The target is a DUF2158 domain-containing protein from Aeromonas.

Target sequence: MQDDICFHPGELVRLRSGGPDMTVNYVRANNEHVDCSWFDSALGPEPFYATFRANTLHLREALPRSRLDEQLQAGQVVRLRSGGPTMTIEYYSRDNGSEQEVSCIWFDESSHKLSSSLFHLHGLVIKDDPQRIEARAPQGVV

Starting binder sequence: RLVYQSDRIKIALFEDDGRLRLKAQGKKRVGVVYQPMSSRNSAEVMSEADVEREMERLVAELEAEIAAEEAALQ

The predicted pose of the binder on its target:
Amino acid sequence: MQDDICFHPGELVRLRSGGPDMTVNYVRANNEHVDCSWFDSALGPEPFYATFRANTLHLREALPRSRLDEQLQAGQVVRLRSGGPTMTIEYYSRDNGSEQEVSCIWFDESSHKLSSSLFHLHGLVIKDDPQRIEARAPQGVV
Amino acid sequence: RLVYQSDRIKIALFEDDGRLRLKAQGKKRVGVVYQPMSSRNSAEVMSEADVEREMERLVAELEAEIAAEEAALQ
Repeated sequence: MQDDICFHPGELVRLRSGGPDMTVNYVRANNEHVDCSWFDSALGPEPFYATFRANTLHLREALPRSRLDEQLQAGQVVRLRSGGPTMTIEYYSRDNGSEQEVSCIWFDESSHKLSSSLFHLHGLVIKDDPQRIEARAPQGVV
Repeated sequence: RLVYQSDRIKIALFEDDGRLRLKAQGKKRVGVVYQPMSSRNSAEVMSEADVEREMERLVAELEAEIAAEEAALQ
């Protein structure tokens, strides 16, 4: 399997056998290893991470090229492309190239805990207003 | 910019309001997946020349915290 599956940070993927949507954080080992993150509220308020071999994944949604130029700034409300809580950007660096990491913070109401994590900027989508955040996952849509 | 990356630790350098700051993220193994450490490790850096030294200190701190939390999960 040589031609082929080349994942990029920010893409939405899933195991070929099914499971949750996940966001690609980065790839390594000549595109053979794909580090992914996702949230699952049934299992806890914090994100999960795992690394998968590229050939176990199915691309669900690529990034449009225009999103690679999206400008982020501190204070913006964002969410992972794969879902999860709304988060606030705490720190960003706009001129460090495609290796940009974004520091996000969010409050988990169930644990009363302030959480933070670093995500690749391409794995985030901007939300206009927390009060306009759409409900996630109508049944049957995955 | 990303200044350190391993399977358990990622550290990025940010410039905010004219100040340099390192933000580190550690993750601990929980079963078959990883979850982020609950501690929020950061350091203000006075100049670019100090980045590597401060990054190395954060790595050492996070490695110790991760080992302790993983041991506590047993």

All structures and binding effects described here are computed, not measured, and may be mistaken.

What does K23R do to the starting minibinder?

It is predicted to weaken binding sharply, so the starting design remains the parent sequence, the one on which the next round builds. In the binder's third strand, K23 forms a salt bridge with target E90 and lies against Y91. Arginine keeps the positive charge, yet the variant has no reliable modelled placement, leaving the cause unclear.

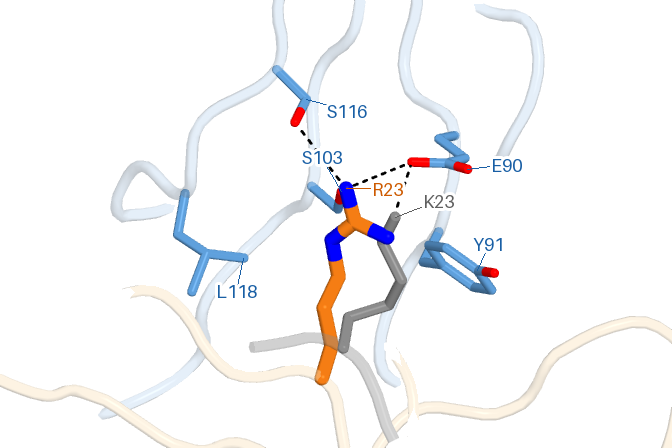
K23R near target E90, Y91 and S103, with the old side chain gray, the new one orange and target residues blue. The close-ups each come from a single predicted structure, whose polar contacts are dashed; a bond that most other predictions lack is treated as absent in the text.

How does E15S/K23E/Q25T fare?

Predicted affinity decreases steeply, and the parent sequence stays. Binder E15 only grazes target Y92, but K23 pairs with E90, and Q25 hydrogen-bonds to Y49, S117 and the L118 backbone. The variant cannot be placed with confidence. Putting an acid opposite E90 and shortening residue 25 are both plausible causes, though this round cannot separate the replacements.

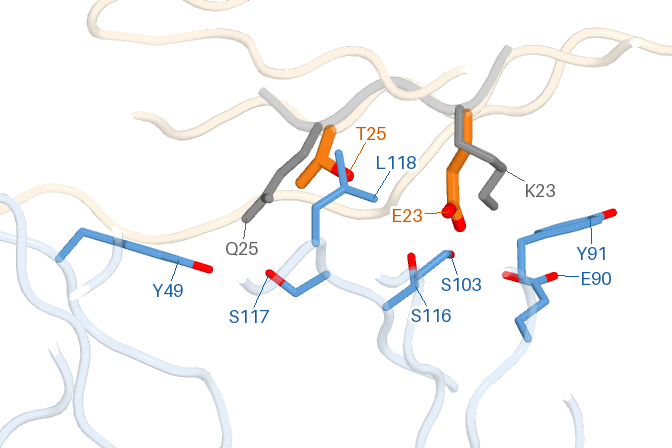
K23E and Q25T laid onto the parent's pose, near target Y49, E90, S117 and L118.

What happens with S38R, in the fourth strand?

Predicted affinity is essentially unchanged, and the replacement is not kept. The binder's serine just brushes target K113, and the arginine finds no lasting partner, suggesting that this side chain contributes little.

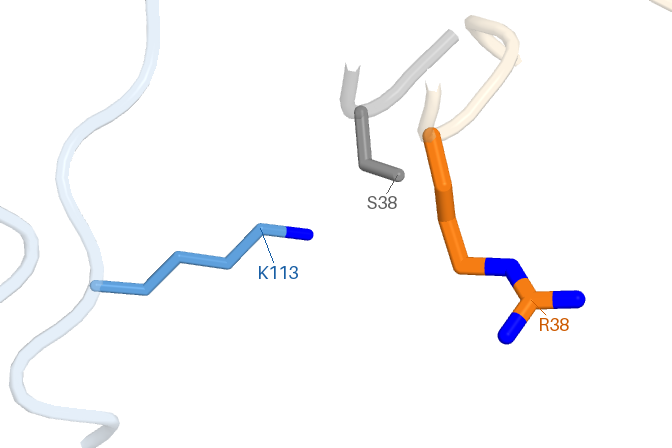
S38R with target K113.

What comes of Q5Y/K27F/P36Q?

The combination is predicted to stabilize the complex and becomes the parent sequence. In the binder's first strand, Y5 keeps the glutamine's contact with target Y26, adds one with R28 and hydrogen-bonds to D35. F27 gives up the lysine's salt bridge to D35 but still rests against target Y49. Elsewhere, binder K10 loses its salt bridge to E101.

P36 merely leans on target E46 and P47, whereas Q36 hydrogen-bonds to E46, S117 and the S116 backbone, and pairs its own backbone with that of P47. Proline lacks a backbone NH, so replacing it may let the fourth strand pair further along the target. The gain belongs to the replacements as a set.

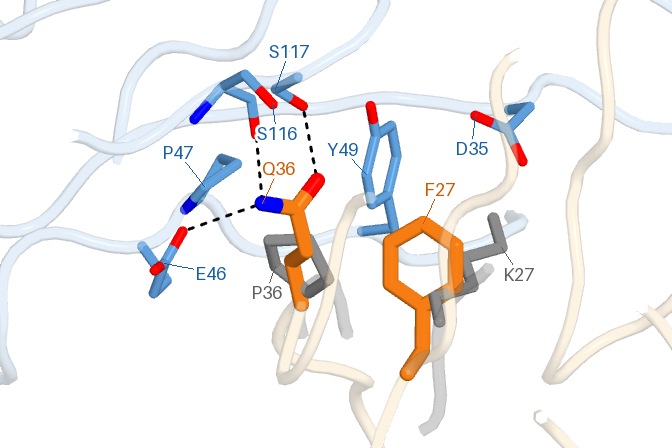
P36Q and K27F among target D35, E46, P47, Y49, S116 and S117.

What does K23R do in this new background?

This time it is predicted to leave binding about the same, and lysine stays. Binder K23 now hydrogen-bonds to target S103 and S116 as well as pairing with E90. Arginine retains the salt bridge but trades those hydrogen bonds for one to Y91. Given the earlier result, tolerance for arginine seems to depend on the rest of the interface.

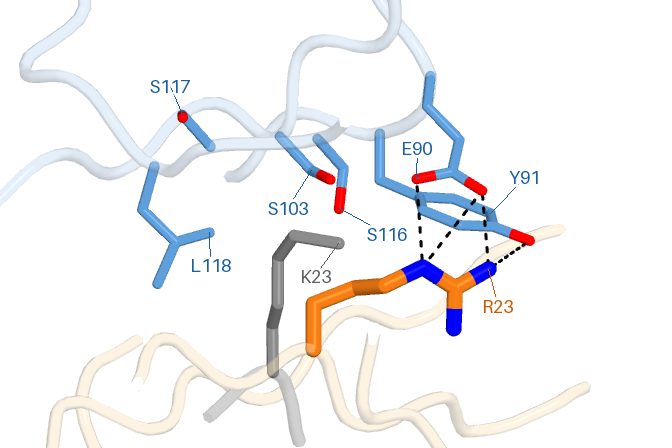
K23R with target E90, Y91, S103 and S116.

Where does F14Y/Q35G/N41F lead?

This variant is predicted to bind far more weakly and is set aside. In the binder's second strand, F14 nestles among target Y91, E101, V102, S103 and L118; tyrosine keeps only Y91 and L118. Glycine loses Q35's hydrogen bonds to the backbone of target L43 and E46, along with most of its contact with F48. N41 is marginal, and F41 makes no sustained contact. A poorly accommodated hydroxyl at 14 or the missing side chain at 35 could each explain the loss.

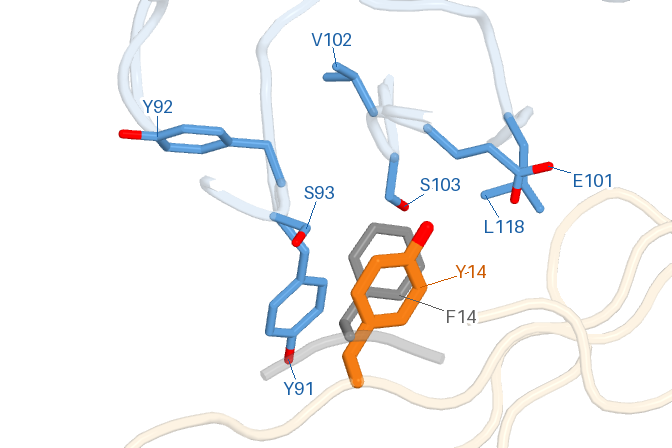
F14Y with target Y91, E101, V102, S103 and L118.

What is the effect of E15K, in the second strand?

Predicted affinity increases, and the replacement joins the parent sequence. The glutamate hardly reaches target Y92, while K15 lies against D95 and hydrogen-bonds through its backbone to S93. Exchanging a negative charge for a positive one probably eases the approach to this acidic part of the target loop, although no salt bridge appears.

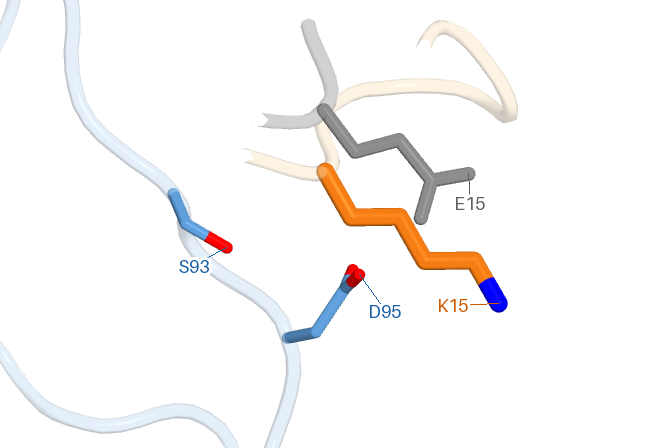
E15K beside target S93 and D95.

How does the loop replacement D7N turn out?

It is expected to hurt binding and is dropped. The backbone of binder D7 hydrogen-bonds to target Y49, whereas N7 has no persistent contact, and binder N41 also loses a hydrogen bond to Y91. Since asparagine has the same backbone, the effect is presumably indirect, perhaps through the loop's position.

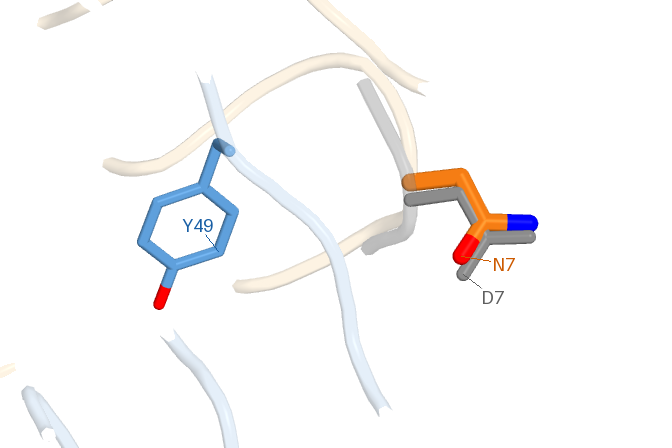
D7N with target Y49.

What about L2N/D7S/Q25L?

The trio is predicted to destabilize the complex severely, leaving the parent sequence in place. Binder L2 touches target Y26, D7 bonds to Y49, and Q25 hydrogen-bonds to S117 while resting on L118. The variant has no dependable binding position from which to read new contacts. Leucine cannot supply Q25's hydrogen bond, but the other replacements may share the blame.

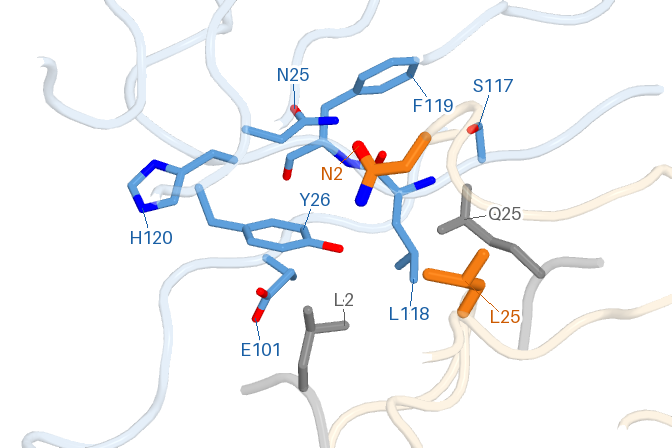
L2N and Q25L laid onto the parent's pose, near target Y26, S117 and L118.

What follows from D17Y/V33L/Y34F?

A large decrease in predicted affinity rules it out. Binder D17, in a loop, has no regular partner here. In the fourth strand, V33 fits against target W38, F48 and A50, and Y34 both lies against Y49 and pairs with its backbone. No trustworthy placement emerges for the variant. Leucine may fit that patch less well than the compact, strand-favoring valine, but the tyrosine gained and the hydroxyl lost could also matter.

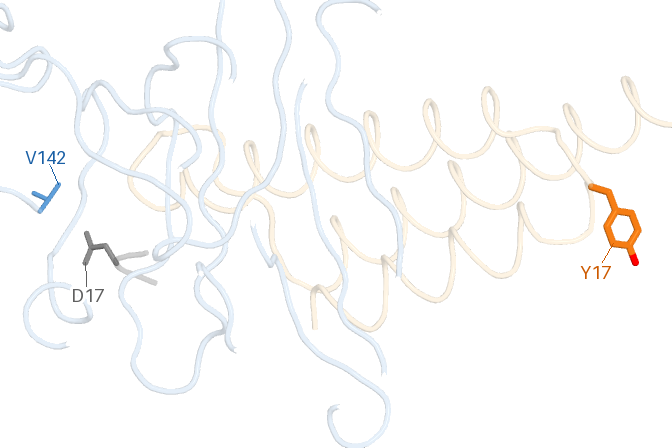
D17Y laid onto the parent's pose, with target V142.

What does L2M change?

It is predicted to have no appreciable effect on binding, so leucine stays. Near the binder's N-terminus, L2 contacts target Y26, while M2 instead makes a backbone hydrogen bond to E101. This end of the strand appears able to swap partners at little cost.

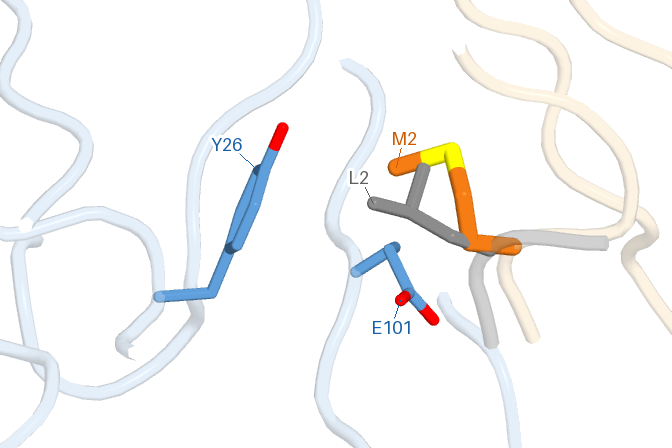
L2M with target Y26 and E101.

How does the complex respond to A12E?

The replacement is predicted to weaken binding greatly and is not adopted. Alanine, in the binder's second strand, only skims target L118. Glutamate makes fuller contact there but brings its negative charge close to target E99 and E101. Binder Q25 loses contact with L118, and D7 and K10 with Y49. Charge repulsion is the likely cause, possibly compounded by crowding.

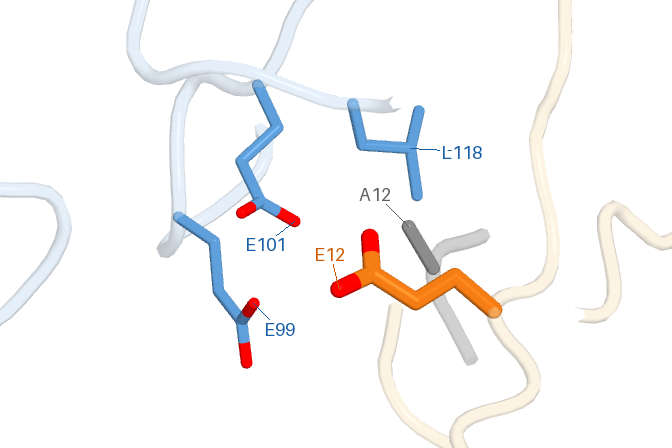
A12E near target E99, E101 and L118.

What happens when the binder takes Q36M?

It is predicted to bind much more weakly, so glutamine remains. Methionine keeps the backbone pairing with target P47 and touches E46, S116 and S117, but cannot reproduce glutamine's hydrogen bonds to them. Binder D7 and K10 also lose hold of Y49. Filling this polar site without satisfying its hydrogen-bonding groups appears to be a poor trade.

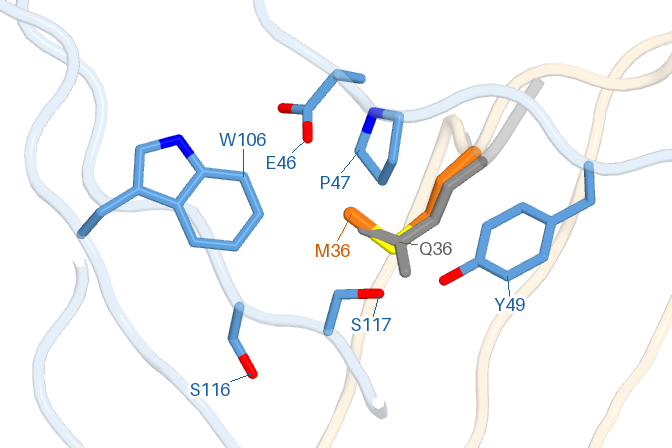
Q36M among target E46, P47, S116 and S117.

What is the result of R21L, in the third strand?

Predicted affinity holds roughly steady, and the parent sequence is unchanged. Both arginine and leucine lie against target Y91, although binder N41 loses its hydrogen bond to that residue. The contact at 21 therefore seems to rely on the side chain's hydrocarbon portion more than its charge.

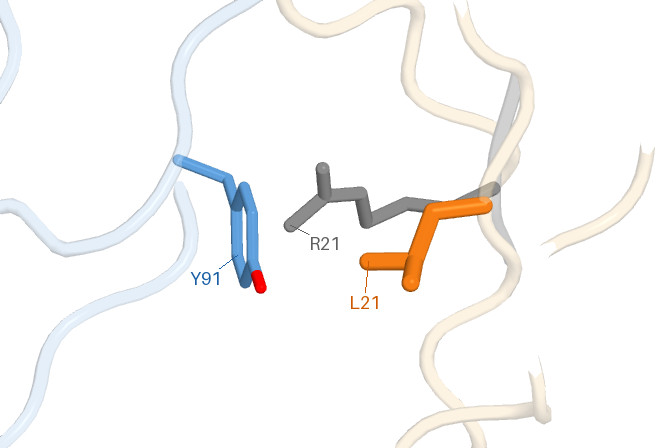
R21L with target Y91.

And S39V, in the fourth strand?

It is predicted to strengthen binding and is carried into the parent sequence. Binder S39 hydrogen-bonds to the side chain and backbone of target S116; valine simply sits against that residue. The contacts alone do not explain the gain. Valine's preference for strands may steady this part of the binder, and the serine's bonds may be worth little over those it could make with water.

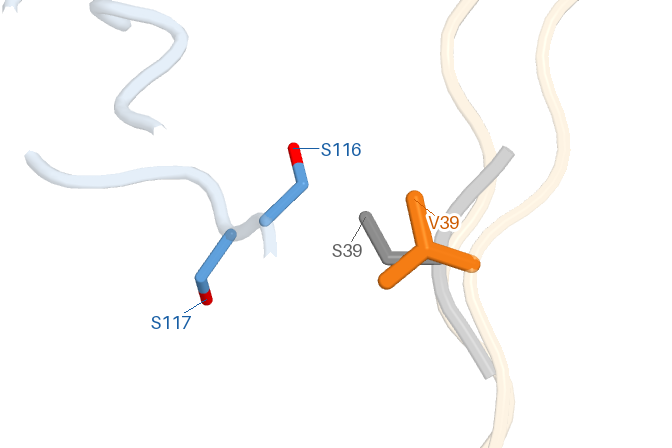
S39V beside target S116 and S117.

What does Q36G do?

Glycine is expected to hurt binding and is not retained. The backbone pairing with target P47 survives, but the hydrogen bonds to E46, S116 and S117 disappear. Binder D7 and K10 again lose Y49, and K10 also loses a salt bridge to D35. Together with the methionine result, this suggests that glutamine's polar side chain matters beyond the backbone pairing.

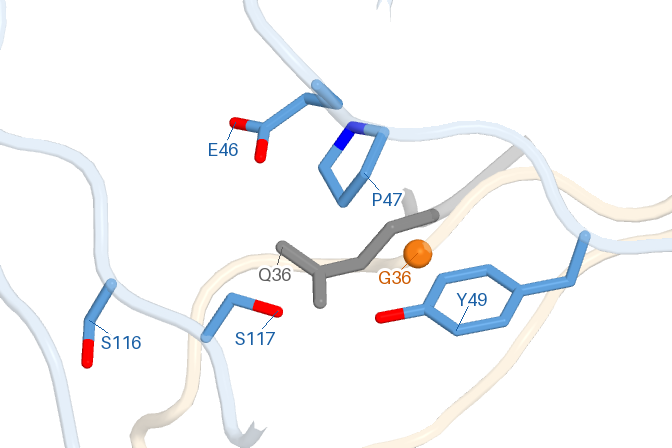
Q36G among target E46, P47, S116 and S117.

How does A67D, in the binder's helix, compare?

The complex is predicted to be about as stable as before, and alanine stays. Neither side chain engages the target, which is consistent with a position away from the interface.

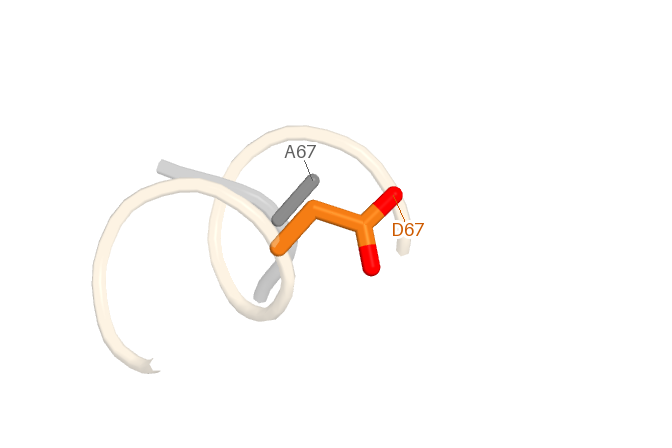
A67D, with no target residue close enough to be drawn.

What does D17N/L20K/M46E bring?

No clear change in binding is predicted, so the parent sequence stands. Binder residue 17 now makes a backbone hydrogen bond to target D95, whether it is aspartate or asparagine. Position 20, in the third strand, and position 46, in a loop, have no lasting target contact before or after, which probably explains the tolerance.

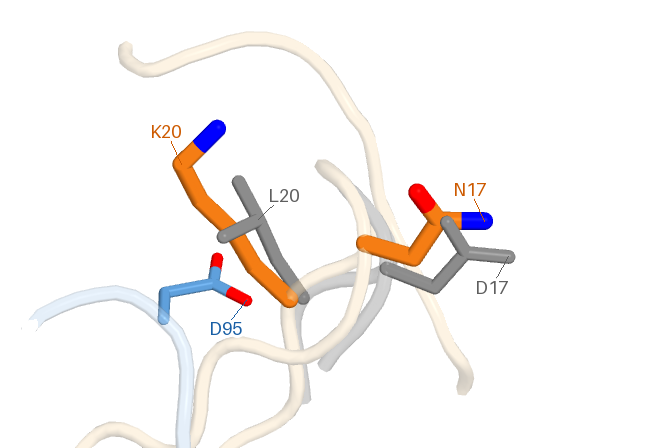
D17N and L20K, with target D95.

Which design comes out best overall?

It is the one carrying Q5Y/E15K/K27F/P36Q/S39V, which is predicted to bind far more tightly than the starting design, with a confidently modelled interface.

Final binder sequence: RLVYYSDRIKIALFKDDGRLRLKAQGFKRVGVVYQQMSVRNSAEVMSEADVEREMERLVAELEAEIAAEEAALQ

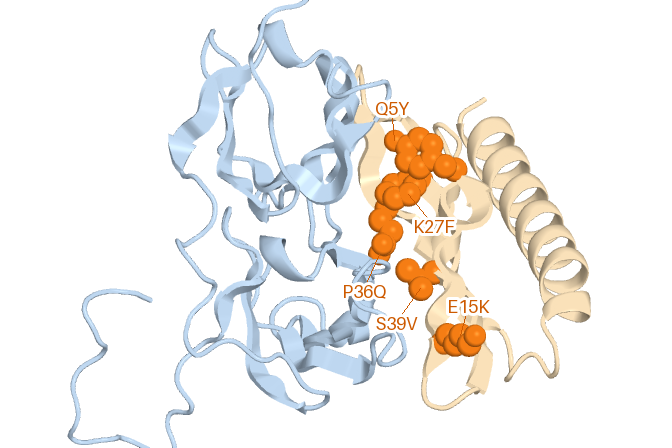
The whole final complex, with the target pale blue, the binder pale orange and side chains that differ from the start as orange spheres.

What, then, does this target want from a binder?

The predictions favor a strand that pairs with the backbone of target P47 and Y49 through binder positions 36 and 34. Glutamine is preferred at 36, where it bonds to target E46, S116 and S117, and valine is preferred over serine at 39. Lysine at 15 suits the target loop around D95, and a positive side chain at 23 meets E90, with lysine the safer choice.

The best model also places binder F14 between target Y91 and L118, V33 against W38, F27 against Y49, and Y5, Q25 and Q35 where they can hydrogen-bond. These positions were changed only in combinations, so their individual importance is less certain.

The predictions disfavor an acid at binder position 12, near target E99 and E101, as well as methionine or glycine at 36 and asparagine in place of D7. Binder positions 2, 21, 38 and 67 tolerate the single replacements tried but show no predicted gain from them.